# Redesigning a minibinder against bacterial DNA polymerase subunit beta

The target is bacterial DNA polymerase subunit beta, or possibly one domain of it.

Target sequence: MSRTFRDLSEEEIKKYREALVKREKERKKAVERRFHKAWDLVRKMSKILHEKYHAKEVIVFGSMIDLSCFNEWSDIDIAIVGIPDDLYFKAVAEILSMSEDFDIDIVDVESCSESLKKVIMEKGIRI

Starting binder: SYSRLIALVKTSGQAPREEILRLIREIEALIEEYQKQGPSEQLEYAIRALELKKRQLERKARR

All structures here are predicted, and every binding outcome is computed from them rather than measured.

## 1. Ile6→Lys/Thr11→Ala/Gln14→His

The Ile6→Lys/Thr11→Ala/Gln14→His variant is predicted to associate with the target more readily than the starting design, and becomes the running best. In the binder's first helix, Ile6 rests against target Phe89 and Val92. Lys6 instead lies along target Tyr88 and Phe89 and forms salt bridges to Asp85 and Asp108, taking these over from binder Arg4. Lysine plausibly suits this site because it offers a hydrocarbon stem to the rings and a positive tip to the acids.

In the following loop, His14 hydrogen-bonds to target Asp75, whereas Gln14 had no lasting partner, and Ala11 stays peripheral. Binder Leu5 and Val9 also join the interface. All three replacements carry forward, and none can be credited alone.

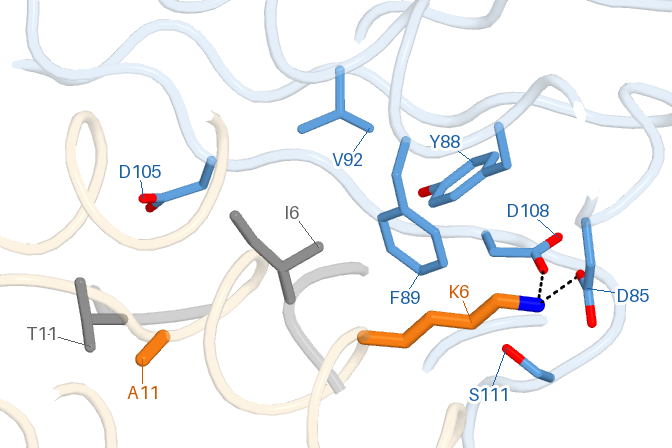
Ile6→Lys and Thr11→Ala, with old side chains gray and new ones orange, near target Asp85, Tyr88, Phe89, Asp105 and Asp108 in blue. Here and below, any dashes link polar atoms that lie close in one sampled model; the discussion ignores those that don't recur across predictions.

## 2. Lys10→His/Arg48→Trp/Leu52→Thr

This variant is expected to bind far less avidly than the running best and is set aside. His10 gains hydrogen bonds to target Tyr88 and the Ile106 backbone, while Trp48, in the binder's third helix, reaches target Ser97. However, Leu52 spanned target Ala93, Leu96 and Ser97, and the shorter threonine keeps only Leu96. Binder Val9 also leaves target Val92, and binder Lys53 loses its hydrogen bond to the target's Ile104 backbone. These losses may outweigh the gains.

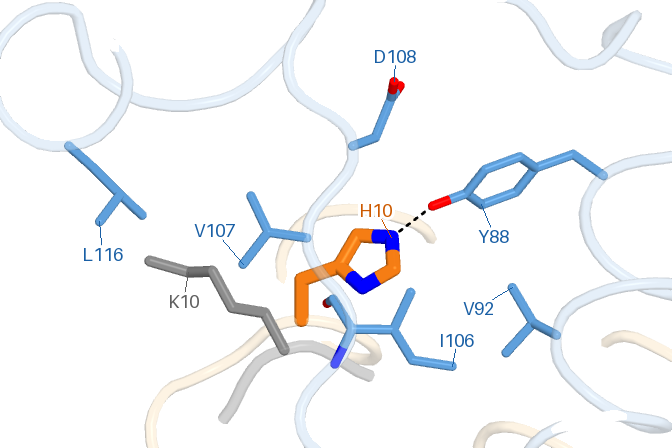
Lys10→His beside target Tyr88, Ile106 and Val107.

## 3. Tyr2→Thr/Val9→His

In computed affinity, Tyr2→Thr/Val9→His comes out behind the running best. The ring of binder Tyr2 lies against target Asp85 and Phe89, which threonine only grazes. His9 reaches target Phe89 as well as Val92, but brings a polar ring to a greasy surface. Either change could hurt, as could binder Lys6 leaving target Phe89 and binder His14 losing its hydrogen bond.

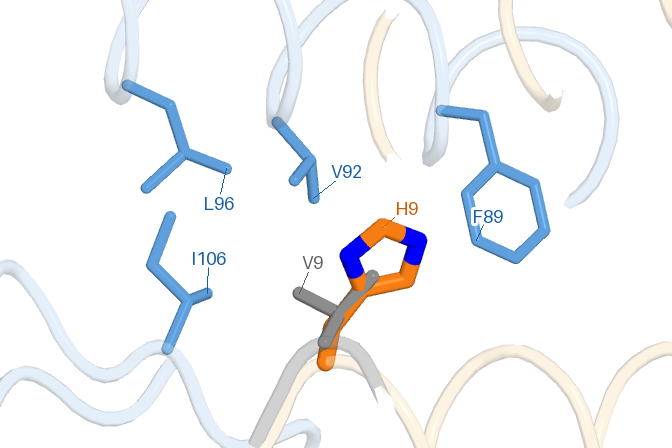
Val9→His beside target Phe89, Val92, Leu96 and Ile106.

## 4. Ser12→Leu/His14→Gln/Tyr45→Phe

With Ser12→Leu/His14→Gln/Tyr45→Phe, predicted affinity falls. Binder position 12 remains marginal, and Phe45 meets target Phe89 and Lys90 as tyrosine did. The clearest loss is in the loop, where Gln14 gives up histidine's hold on target Asp75. That may explain the decline, which comes despite a salt bridge gained between binder Arg63 and target Asp103.

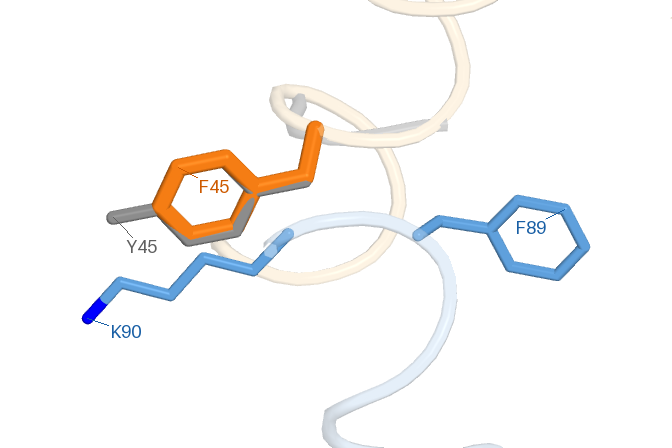
Tyr45→Phe beside target Phe89 and Lys90.

## 5. His14→Lys/Gln56→Glu

The His14→Lys/Gln56→Glu variant's modelled engagement with the target fades. Although its charge is complementary, Lys14 only brushes target Asp75. Glu56 preserves glutamine's hydrogen bond to the target's Ile104 backbone, but puts a negative charge near Asp103 and Asp105. Repulsion and the lost loop bond are both plausible costs.

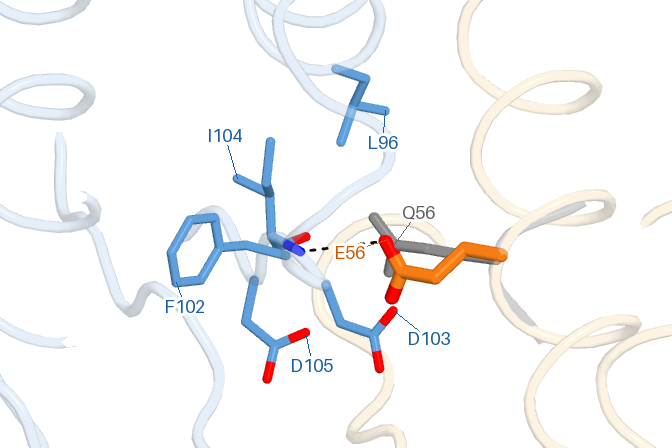
Gln56→Glu beside target Asp103, Ile104 and Asp105.

## 6. Lys6→Arg/Ala46→Val

The Lys6→Arg/Ala46→Val variant is predicted to associate less readily than the running best. Arg6 keeps the salt bridges to target Asp85 and Asp108 but no longer leans on Phe89. Binder Val46 meets that ring more fully than alanine did. This modest exchange does not clearly explain the decline.

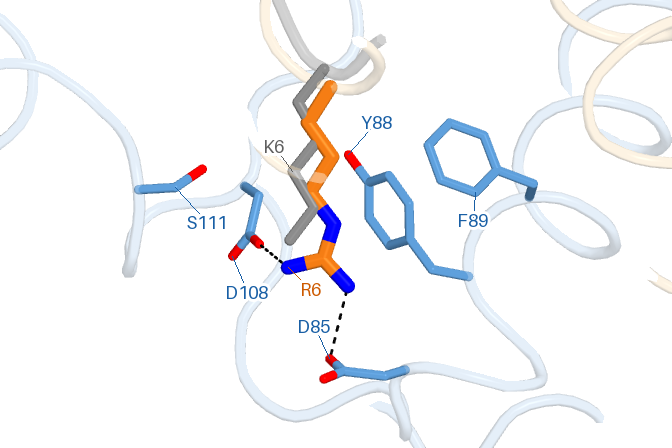
Lys6→Arg among target Asp85, Tyr88, Phe89 and Asp108.

## 7. Leu5→Phe/Ala46→Phe/Ala49→Pro

This variant is expected to bind far less avidly than the running best. It cannot be placed reliably on the target, so its contacts are unknown. Binder Ala49 ordinarily sits against target Val92 and Ala93, and proline, lacking a backbone amide hydrogen, could disrupt the third helix there. The new rings might also crowd target Phe89, but these effects cannot be separated.

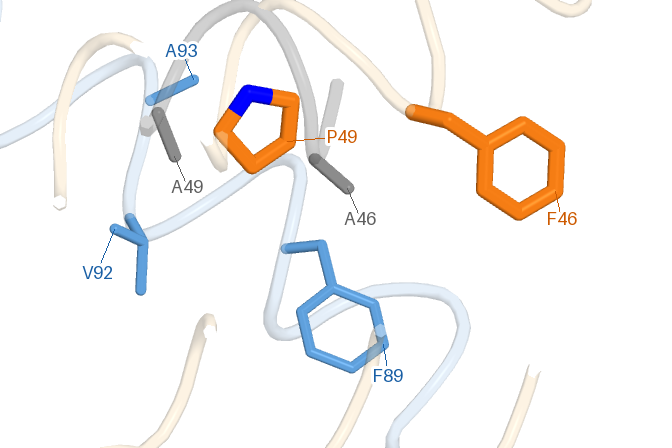
Ala49→Pro and Ala46→Phe with target Phe89, Val92 and Ala93.

## 8. Leu5→Ala/Lys6→Arg/Tyr45→Glu

Set against the running best, this variant's computed affinity comes out about even, and it is not adopted. Ala5 still touches target Phe89. Arg6 pairs with target Asp85 but not Asp108, which binder Lys10 picks up. Glu45 leaves target Phe89 while staying against Lys90. Elsewhere, binder His14 gains a hydrogen bond to target Asp105, while binder Ala49 and Lys53 lose some contact. Gains and losses appear to cancel.

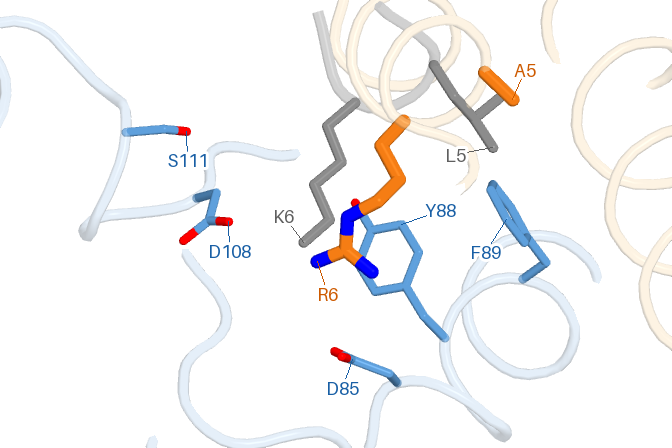
Lys6→Arg and Leu5→Ala near target Asp85, Tyr88, Phe89 and Asp108.

## 9. Ala46→Arg/Arg48→Phe

With Ala46→Arg/Arg48→Phe, predicted affinity falls steeply. Phe48 retains arginine's contact with target Ala93. Binder Arg46 and Val9 now press against target Phe89, while binder Tyr45 loses that ring. A long, charged residue at position 46 may displace a better partner, although the contacts hardly account for so large a drop.

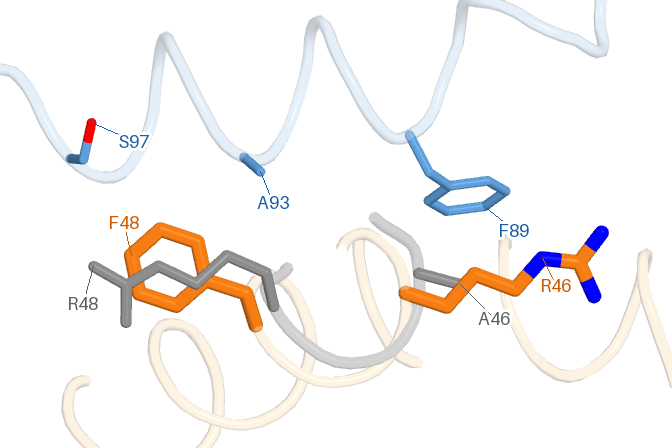
Arg48→Phe and Ala46→Arg near target Phe89, Ala93 and Ser97.

## 10. Lys6→Glu/Leu52→Asn/Lys53→Ser

This variant's modelled engagement fades sharply, and no trustworthy bound arrangement emerges. The old contacts suggest why. Glu6 would face target Asp85 and Asp108 with a like charge, and Asn52 would bring a polar amide to target Ala93 and Leu96. Ser53 would forfeit lysine's salt bridge to target Asp105.

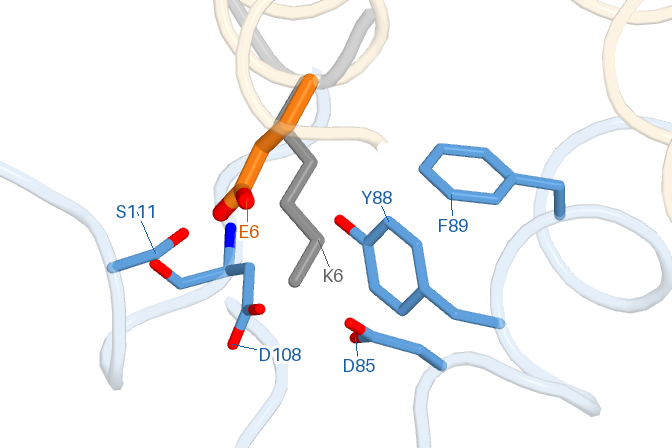
Lys6→Glu, overlaid on the running best's pose, near target Asp85, Tyr88, Phe89 and Asp108.

## 11. Lys6→His/Ala46→Gly/Lys60→Arg

This variant is predicted to associate less readily than the running best. His6 stays against target Tyr88, Phe89 and Asp108, but this shorter, mostly neutral residue forms no salt bridges. Arg60, though positive, loses lysine's bridges to target Asp75 and Asp103. Gly46 skims target Phe89 as alanine did and may loosen the helix. Weaker charge pairing is a reasonable explanation.

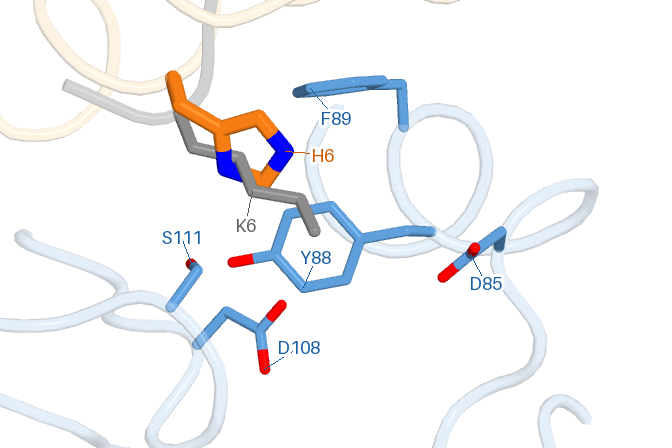
Lys6→His among target Asp85, Tyr88, Phe89 and Asp108.

## 12. Tyr2→Lys/Ala49→Ile/Lys53→Val

This variant is expected to bind about as well as the running best, which stays in place. Ile49 extends alanine's footprint on target Val92 and Ala93 to Phe89 and Leu96, and Lys2 hydrogen-bonds to the target's Asp85 backbone. In exchange, Val53 abandons the polar links to target Ile104 and Asp105, and binder Lys6 loses its bridge to target Asp85. The broader nonpolar contact, with new polar links from binder His14 and Arg63, may offset the losses.

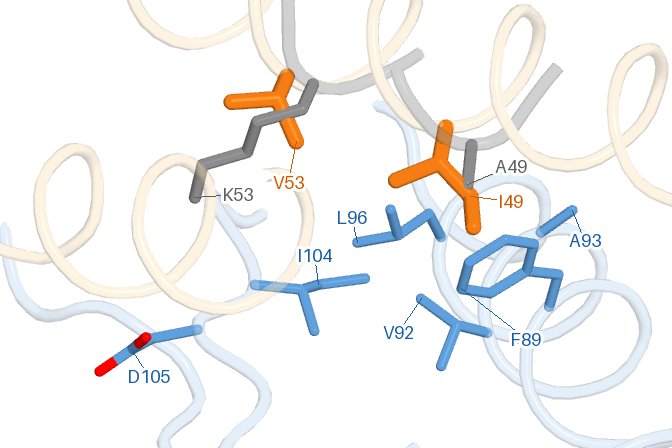
Ala49→Ile and Lys53→Val near target Val92, Ala93, Leu96, Ile104 and Asp105.

## 13. Leu5→Tyr/Lys10→Leu/Gln42→Tyr

In computed affinity, this variant comes out far behind the running best. Tyr5 touches only target Phe89, as leucine did, while Leu10 meets target Asp108 in addition to Val107. Tyr42 trades a hydrogen bond to the target's Asp85 backbone for contact with Asp86 and Phe89. Binder His14 and Lys53 lose hydrogen bonds too, suggesting that the new side chains fit at the expense of polar contacts.

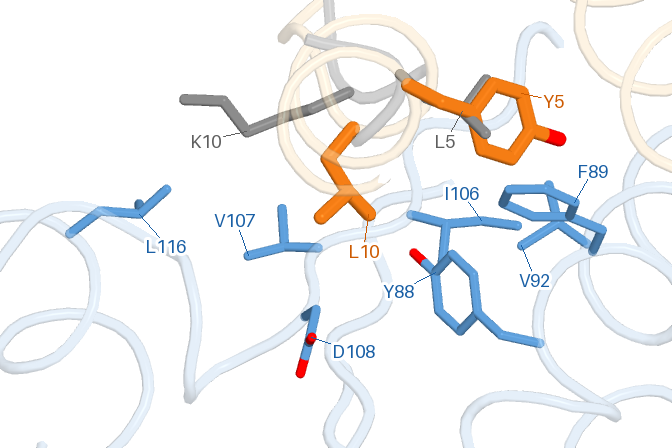
Lys10→Leu and Leu5→Tyr near target Tyr88, Phe89, Val107 and Asp108.

## 14. Lys6→Gln/Tyr45→Phe

With Lys6→Gln/Tyr45→Phe, predicted affinity drops a long way. Neutral Gln6 keeps only target Phe89, losing Tyr88 and the bridges to Asp85 and Asp108. Binder His14 also loses its bond to target Asp75. Phe45 again preserves tyrosine's contacts, so suspicion falls mainly on position 6, although neither replacement is tested alone.

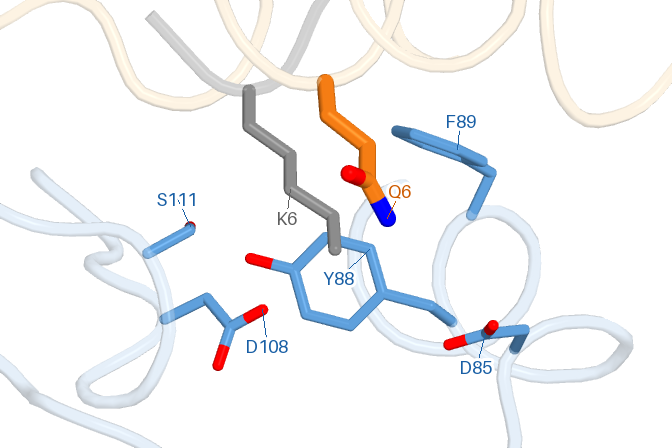
Lys6→Gln among target Asp85, Tyr88, Phe89 and Asp108.

## 15. His14→Gln/Lys60→Ile/Arg63→Phe

This variant's modelled engagement weakens greatly. Gln14 bonds to the target's Trp73 backbone instead of Asp75. Ile60 still touches target Asp103 but cannot form lysine's salt bridges to it or to Asp75. Binder position 63 has no stable partner before or after. Withdrawing polar partners from this acidic patch probably drives the loss.

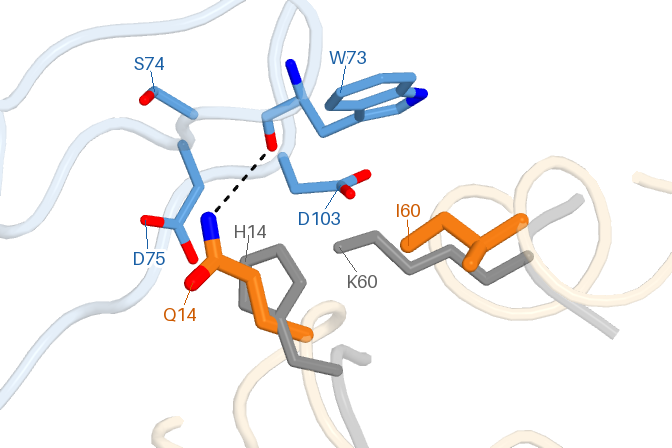
His14→Gln and Lys60→Ile near target Trp73, Asp75 and Asp103.

## 16. Leu5→Phe/Lys10→Ala

The Leu5→Phe/Lys10→Ala variant is predicted to associate far more readily than the running best, and both replacements are kept. Where Leu5 reached only target Phe89, Phe5 nestles against Tyr88, Phe89 and Val92. Ala10 stays against target Val107, and the backbones of binder Val9 and Ala10 now hydrogen-bond to the backbone of target Ile106. Binder Tyr2 also gains a bond to the target's Asp85 backbone, while binder Lys6 and Leu52 shed some nonpolar contact.

The ring may fill the hydrophobic patch while the small alanine lets the main chain approach the target's strand, though their shares are unknown. Phe5 also appears in variant 7, which suggests that the trouble there lies in the accompanying replacements or their combination with it.

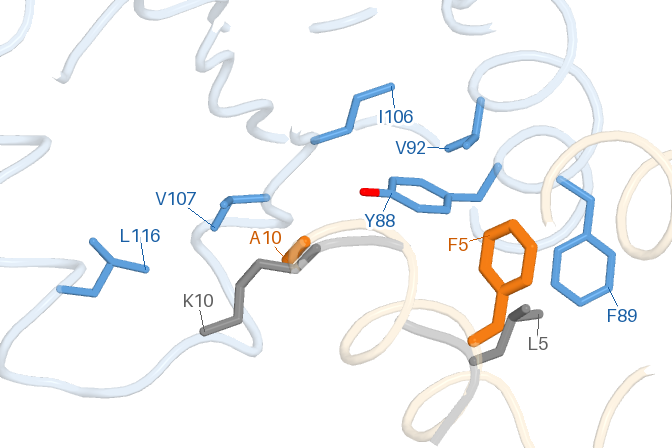
Lys10→Ala and Leu5→Phe near target Tyr88, Phe89, Val92, Ile106 and Val107.

## The resulting design

Variant 16 is the overall best, with a confidently modelled interface and far better predicted binding than the start. It carries Leu5→Phe/Ile6→Lys/Lys10→Ala/Thr11→Ala/Gln14→His.

Final binder: SYSRFKALVAASGHAPREEILRLIREIEALIEEYQKQGPSEQLEYAIRALELKKRQLERKARR

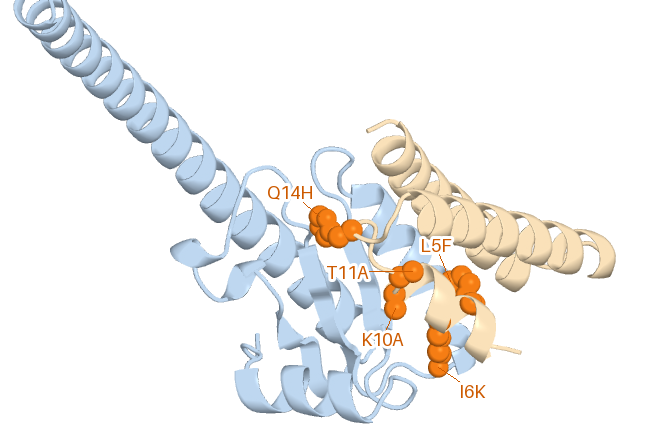
The whole final complex, with the target pale blue, the binder pale orange and the side chains that differ from the start as orange spheres.

## What this target wants

The predictions favor a binder that covers the target's hydrophobic helix face, formed by Tyr88, Phe89, Val92, Ala93 and Leu96, and meets the surrounding aspartates with positive or hydrogen-bonding groups. Because every variant combines replacements, preferences at individual positions remain inferences.

On the binder's first helix, they favor tyrosine at 2, phenylalanine at 5, and lysine at 6 to pair with target Asp85 and Asp108. Compact valine and alanine at 9 and 10 accompany backbone pairing with target Ile106, and histidine at loop position 14 serves target Asp75.

On the third helix, they favor tyrosine at 45 and alanine at 46 against target Phe89, a nonpolar residue at 49 (alanine, or possibly isoleucine), and leucine at 52. Binder Lys53, Gln56, Arg59 and Lys60 supply hydrogen bonds and salt bridges along target Asp103, Ile104 and Asp105.

The predictions disfavor variants with neutral or acidic replacements for binder Lys6, an acid at 56, proline at 49, bulky residues at 46, small polar residues at 52, or replacements for His14 or Lys60. Extra contact alone is a poor guide, since several variants touch more of the target at one position while losing their hold elsewhere.